# Fitting a minibinder to a polyhydroxyalkanoic acid system protein

A helical phenylalanine is the landmark of this site on a polyhydroxyalkanoic acid system protein from a Planctomycetaceae bacterium. It belongs to a largely hydrophobic surface of helices, strands and loops.

Target sequence: MPAFNAETPHVLGQSEAVERLKSFVDNIREQFKEQVSEMNGEWDDSSLQFSLTTYGFTITGTLNVEDNRVHVDGQLPFAAVAFRGKIQQAIEQELSRALA

Starting minibinder, 74 residues: SSNSALYILFGLILTALMAARIAEEDDDEDAEEEIMEAYEEFEEAAEKSGNPQEAFREFKRKLEEIMEKAEENQ

Predicted complex (target, then binder):
């Protein structure tokens, strides 16, 4: 499956960034839970393992929080690869806003 | 705003997955174009209307209509 990645610097430190991203993820879960077939996310310390399924396809990945950056590594369905660049850019923009 | 951008990100994800679904089942270029036009209308509405949640619901409904039409043509 095609890979995608996104990275955003921040100046919050790991603990504060994790707290903000937990709130960000909770808001996403609340706003979109009835509009996708399945949405899962599990935190293990400073890492989030996530998946989203709709229309019979699944996007999966891991978000890792460090002291001065956050990075996302995940996988897209092959048929969605044409949108990889736009998805990466949109993820970077949202993470930058959440950690600003 | 942050809310508009979040709905636009999820709309992009839905667009990509719906286009992938149609490409795998029918390779329907007309349906793919309708999906992209629907996304562009949604993005504009989400930024201008001040109600991105409603714009997203309308977009999702339009995507489902496009998929239903593509399935009926099988």
């Amino acid at each position: 499956m095609p890979a995608f990645n996104a990275e955003t610097p921040h100046v919050l430190g790991q603990s504060e960034a994790v707290e903000r991203l937990k709130s960000f993820v909770d808001n996403i879960r609340e706003q979109f839970k009835e509009q996708v077939s399945e949405m899962n996310g599990e935190w293990d310390d400073s890492s989030l393992q996530f998946s989203l399924t709709t229309y019979g396809f699944t996007i999966t990945g891991t978000l890792n929080v460090e002291d001065n950056r956050v990075h996302v590594d995940g996988q897209l369905p092959f048929a969605a690869v044409a949108f990889r660049g736009k998805i990466q850019q949109a993820i970077e923009q949202e993470l930058s806003r959440a950690l600003a | 705003s942050s809310n508009s951008a979040l709905y636009i990100l999820f709309g992009l994800i839905l667009t990509a997955l719906m286009a992938a679904r149609i490409a795998e089942e029918d390779d329907d270029e007309d349906a793919e174009e309708e999906i992209m036009e629907a996304y562009e209308e949604f993005e504009e509405a989400a930024e201008k209307s001040g109600n991105p949640q409603e714009a997203f619901r309308e977009f999702k409904r339009k995507l489902e209509e496009i998929m239903e039409k593509a399935e009926e043509n099988q």

That phenylalanine, target Phe83, meets the binder's first and second helices. Helix 1 supplies most of the interface, while helix 3 reaches target Phe32, Gln35 and Tyr55. All structures and outcomes here come from computation, not experiment. Each mutant is built on and compared with the template, the best design so far.

## Mutant 1

What does I22V do in helix 1?

It is predicted to bind more tightly, and Val22 enters the template. Neither side chain keeps steady contact with the target, so the contacts do not explain the gain.

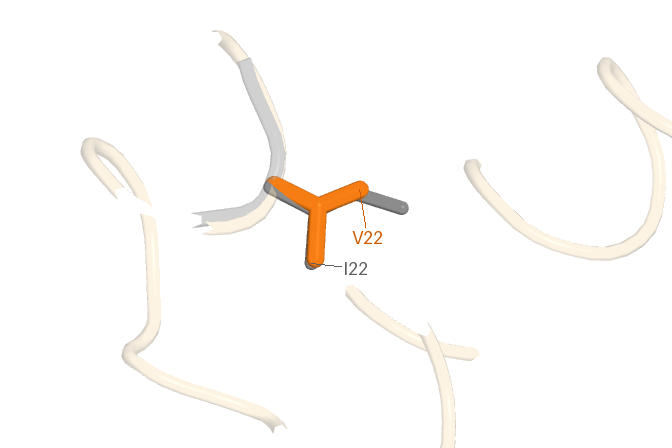
I22V, with the old side chain gray and the new orange; target residues, blue in these views, are too distant to appear. Here and below, any dashes link polar atoms that lie close in one sampled model; the text counts only contacts that most of the models share.

## Mutant 2

What follows from reversing a helix 1 charge with E24K?

Predicted affinity is far lower. Glu24 rests against target Phe57, whereas lysine finds no lasting partner. Binder Ala20 also loses Phe57, and Leu17 loses target Ile59 and Pro77, suggesting that this stretch of helix is unseated.

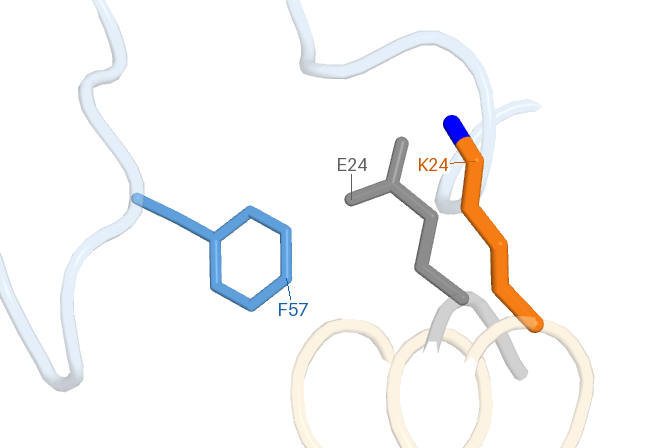
E24K beside target Phe57.

## Mutant 3

How does L12V fare in helix 1?

The edit is computed to be unfavorable. Valine keeps leucine's contacts with target Lys86 and Ile87, and the binder even gains a backbone hydrogen bond to target Glu94. The contacts offer no clear cause, though valine's lower helix propensity may contribute.

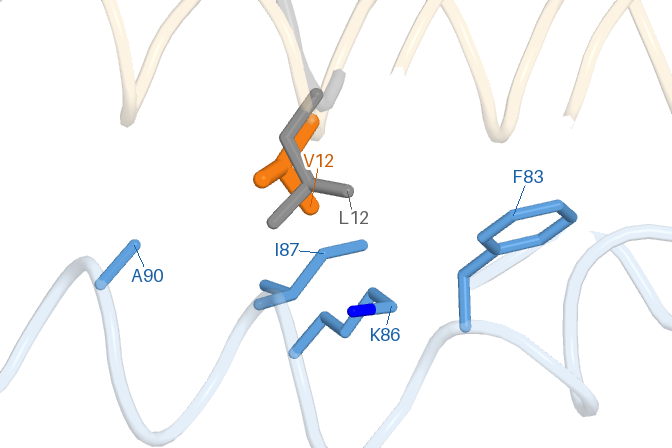
L12V near target Lys86 and Ile87.

## Mutant 4

What happens with N3F and R21I in helix 1, plus K60Y in helix 3?

This mutant is predicted to bind far more weakly, with no reliable placement on the target. In the template, Asn3 grazes target Gln31, Arg21 lies against target Tyr55 and Phe57, and Lys60 hydrogen-bonds to target Gln35. Losing those bonds could matter, but no edit is isolated.

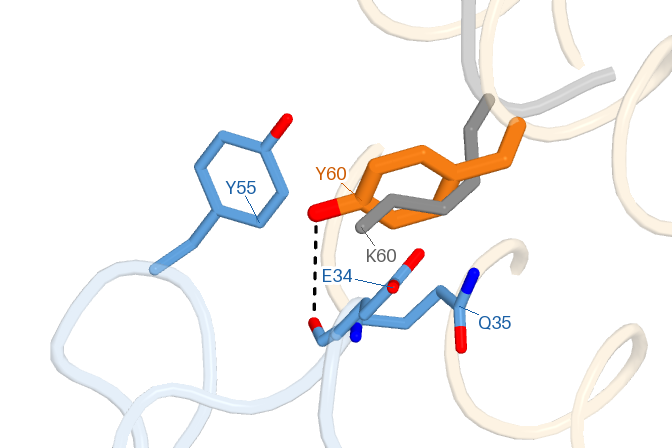
K60Y near target Glu34, Gln35 and Tyr55.

## Mutant 5

Does removing a helix 2 hydroxyl with Y39F matter?

Yes, predicted affinity is lower. Neither ring has a steady target contact, which leaves the loss unexplained at the interface.

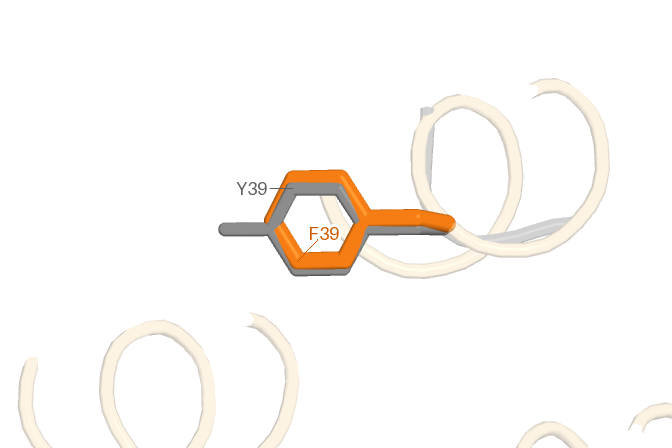
Y39F, with no target residue close enough to draw.

## Mutant 6

What does M36L do in helix 2?

It is predicted to bind more weakly. Met36 presses against target Phe83, which leucine only brushes. The shorter, branched side chain may lack the reach in this template.

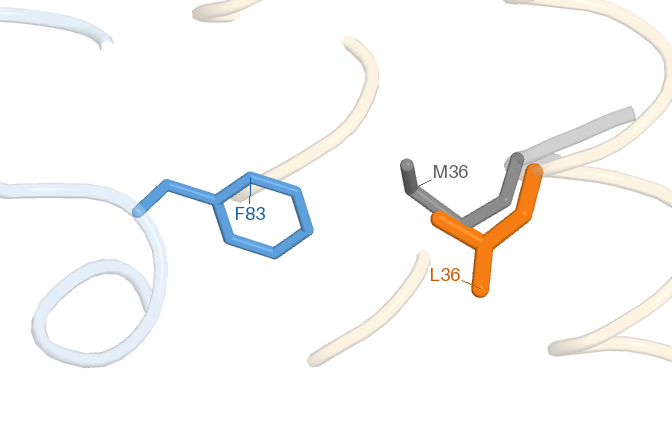
M36L beside target Phe83.

## Mutant 7

How do A16L and E24Q in helix 1 combine with L63I in helix 3?

The set is computed to be strongly unfavorable, and no dependable complex emerges. Previously, Ala16 meets target Phe83, Glu24 meets target Phe57, and Leu63 skims target Tyr55. Crowding at position 16 is plausible, but either accompanying edit could contribute.

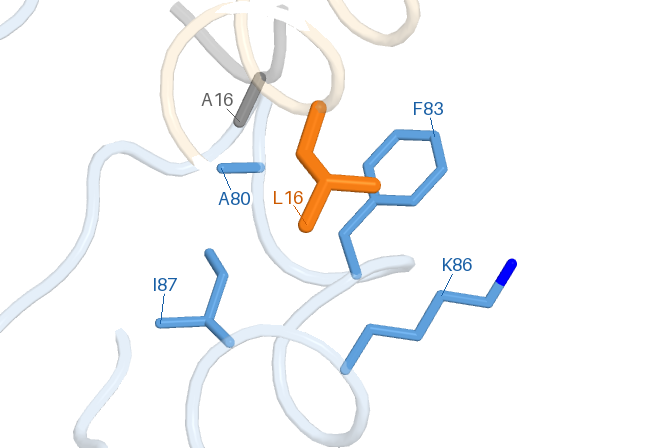
A16L near target Ala80, Phe83 and Ile87.

## Mutant 8

What comes of enlarging a helix 1 side chain with A20I?

Predicted affinity is much lower. Ala20 nestles among target Phe57, Ala79 and Ala80, and isoleucine trades Ala80 for Pro77. Nearby, binder Leu17, Ala19 and Glu24 lose target Ile59, Phe83 and Phe57, respectively. Contacts appear toward the helix's beginning, so the extra bulk may tilt it.

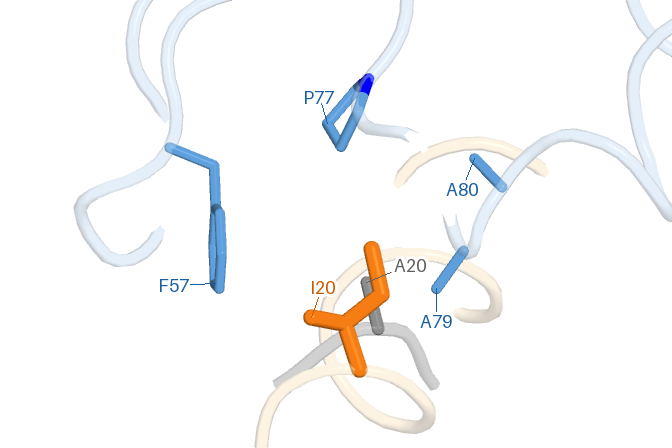
A20I among target Phe57, Pro77, Ala79 and Ala80.

## Mutant 9

How do the target's strands receive L17F in helix 1?

The swap is computed to be unfavorable. Phenylalanine retains leucine's contacts with target Thr54, Phe57, Ile59 and Pro77 and adds Thr58. However, binder Lys60 loses its hydrogen bond to the backbone of target Gln35, perhaps because the ring shifts the binder.

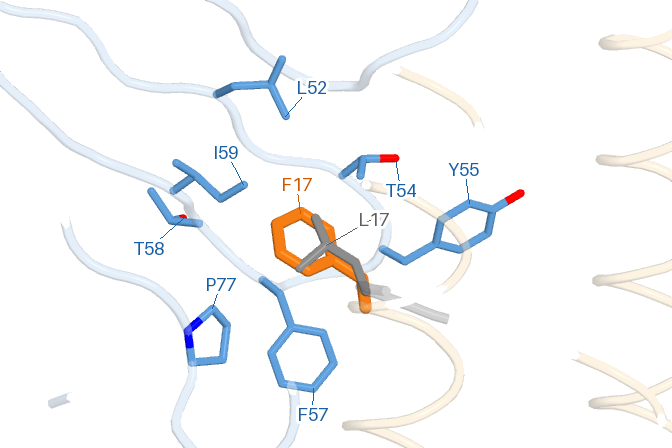
L17F against target Thr54, Phe57, Thr58, Ile59 and Pro77.

## Mutant 10

What does moving a branch point with L9I do in helix 1?

The mutant is predicted to bind more weakly. Isoleucine keeps target Ala90 and adds Ile91, but binder Phe10 loses target Met39, and Leu17 loses target Ile59 and Pro77. The local gain seems to cost packing farther along.

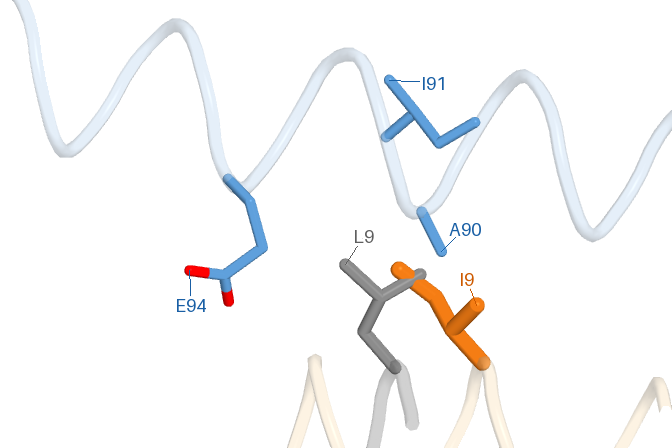
L9I near target Ala90, Ile91 and Glu94.

## Mutant 11

What about S2W, in the binder's opening loop?

Predicted affinity is far lower. Ser2 only grazes target Arg97, yet with tryptophan the binder cannot be placed with confidence. That faint original contact does not explain so large a loss.

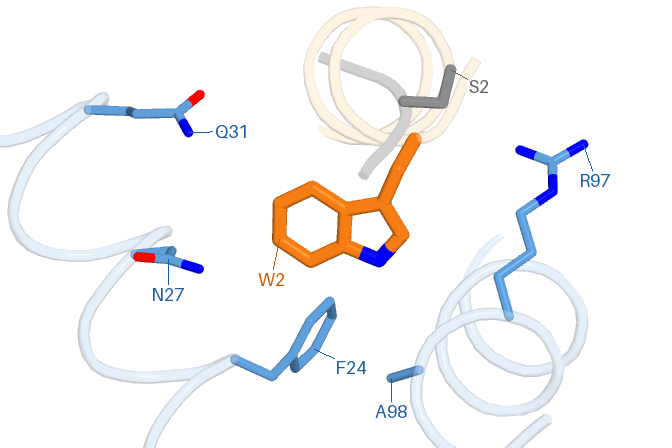
S2W near target Phe24, Gln31 and Arg97.

## Mutant 12

How does helix 1 respond to L12N, A16S and R21Y?

Together they are computed to be highly unfavorable, leaving the binding mode uncertain. The template sets Leu12 against target Lys86 and Ile87, Ala16 against target Phe83, and Arg21 against target Tyr55 and Phe57. Burying polar groups at 12 and 16 probably carries a cost, although the effects are inseparable.

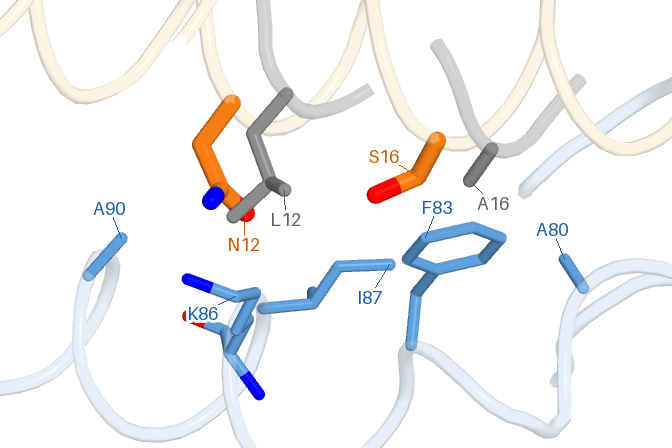
L12N and A16S near target Phe83, Lys86 and Ile87.

## Mutant 13

What results from A5S and F10M in helix 1, with Y39F in helix 2?

Predicted affinity is higher, and all three edits join the template. Ala5 merely brushes target Glu94 and Arg97, whereas serine hydrogen-bonds to Glu94. Flexible Met10 keeps target Phe32 and Leu52 but gives up Ile28 and Met39, while binder Ile13 gains target Ile59. Phe39 still has no steady target contact. Since Y39F alone is computed to be unfavorable, the benefit probably involves A5S, F10M or both.

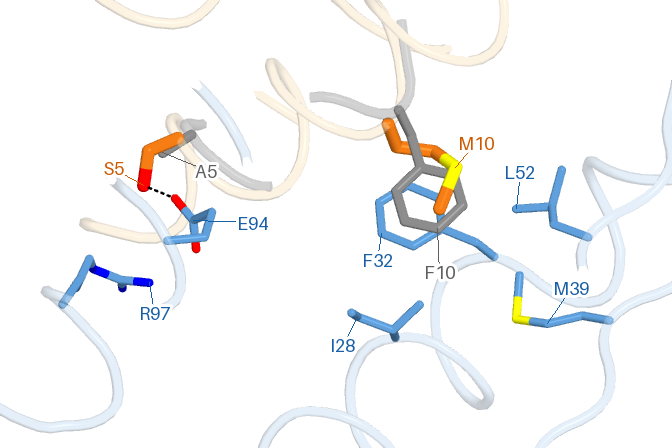
F10M and A5S with target Phe32, Leu52 and Glu94.

## Mutant 14

How does L9Y suit helix 1?

It is predicted to bind far more weakly. Leu9 now lies against target Ala90 and Glu94, and tyrosine yields no trustworthy arrangement. Alongside L9I, this suggests that leucine's particular shape matters.

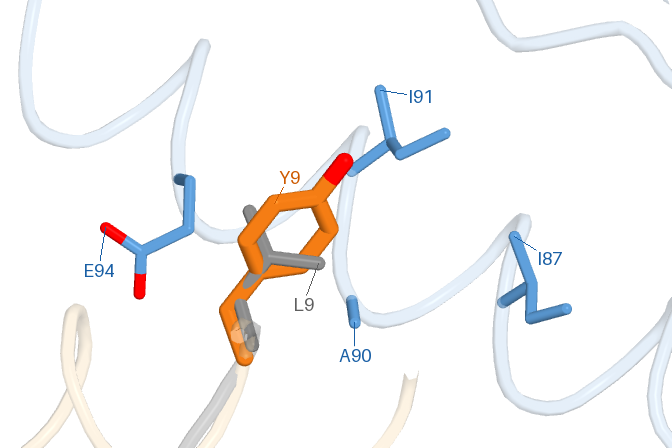
L9Y near target Ala90, Ile91 and Glu94.

## Mutant 15

What do L9I and L12K in helix 1 do alongside E64D in helix 3?

Predicted affinity is much lower, and the modelled complex is unreliable. Lysine replaces a leucine touching target Lys86 and Ile87, so charge repulsion is plausible. L9I, facing target Ala90 and Glu94, fares poorly alone in the earlier template, while Glu64 has no steady target partner. The blame cannot be divided.

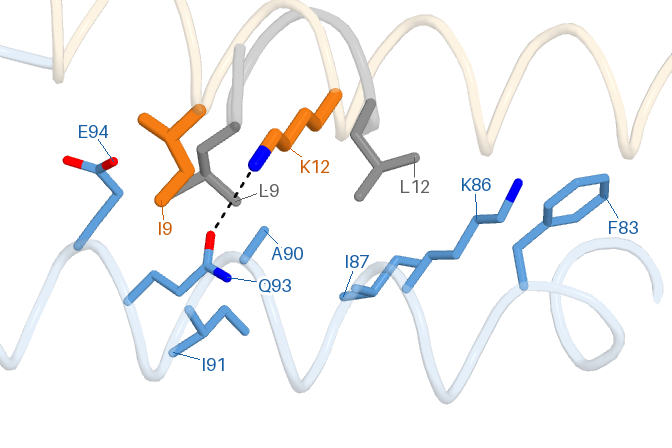
L9I and L12K near target Lys86, Ile87, Ala90 and Glu94.

## Mutant 16

How do L14F, A16L and R21K work together in helix 1?

They are computed to be strongly unfavorable. Phe14 keeps target Tyr55 and adds Val36 and Thr54; Leu16 keeps target Phe83 and adds Ile87; Lys21 retains target Tyr55 and Phe57. Yet binder Ile13 loses target Ile59, and Lys60 loses a hydrogen bond to target Gln35. The combined bulk may disturb the fit.

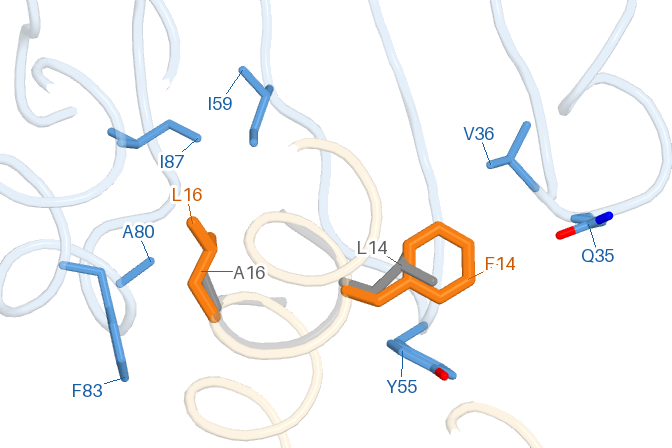
L14F and A16L with target Val36, Tyr55, Phe83 and Ile87.

## Mutant 17

What happens when T15G removes a helix 1 side chain?

The mutant is predicted to bind more tightly and becomes the template. Thr15 leans on target Phe83, which glycine scarcely reaches. Binder Ile35 now meets that ring, Leu17 trades target Ile59 for Thr58, and Ala20 trades target Ala79 and Ala80 for Pro77. Glycine usually destabilizes helices, but here the freed space may allow better seating.

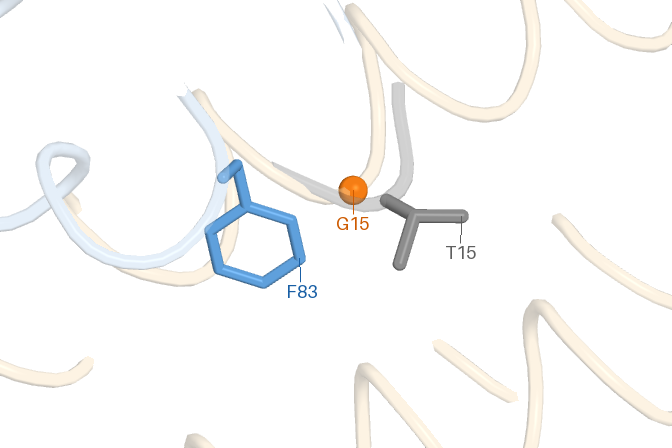
T15G beside target Phe83.

## Mutant 18

How does M36L in helix 2 fare on this template?

Predicted affinity is essentially unchanged, so Met36 stays. Leucine loses target Lys86 but holds Phe83, which it only brushes in mutant 6. That difference may explain why the edit is now tolerated.

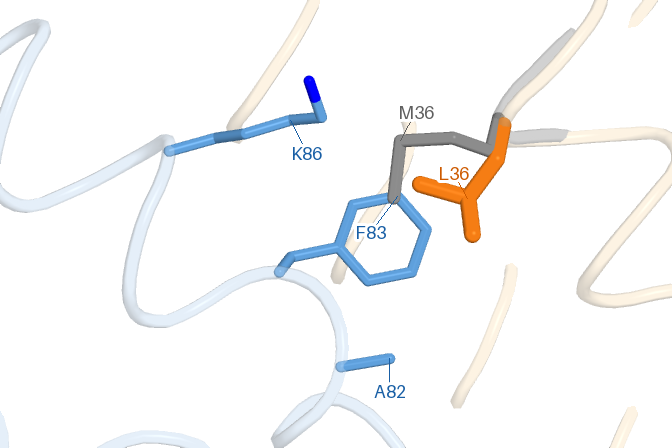
M36L near target Ala82, Phe83 and Lys86.

## What the target wants

The best design is mutant 17, carrying A5S, F10M, T15G, I22V and Y39F. Its modelled interface is confident, and its predicted affinity is far higher than the starting design's.

Final sequence: SSNSSLYILMGLILGALMAARVAEEDDDEDAEEEIMEAFEEFEEAAEKSGNPQEAFREFKRKLEEIMEKAEENQ

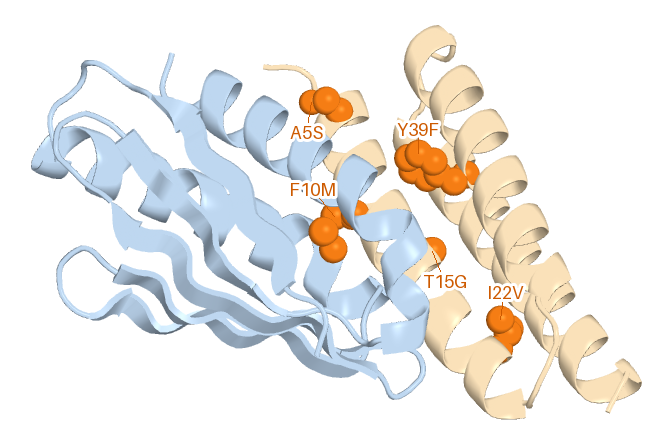
The final complex, with the target pale blue, the binder pale orange and the changed side chains as orange spheres.

The predictions favor a hydrophobic face on helix 1. Binder Leu6, Tyr7 and Met10 gather around target Phe32, while Ile13, Leu14 and Leu17 cover the target's strands. Leucine is preferred over the alternatives tried at 9, 12 and 17. Small residues suit positions 15 and 20, and probably 16, with binder Ile35 and Met36 closing around target Phe83.

Around this core, the favored design keeps binder Arg21 and Glu24 against target Phe57, with hydrogen bonds from Ser5 to target Glu94 and from Lys60 to target Gln35. The predictions argue against tryptophan at 2, aromatic rings at 9 or 17, bulk at 20, lysine at 24 and, less certainly, polar residues at 12. Added contacts alone are a poor guide, since they often come at the expense of others.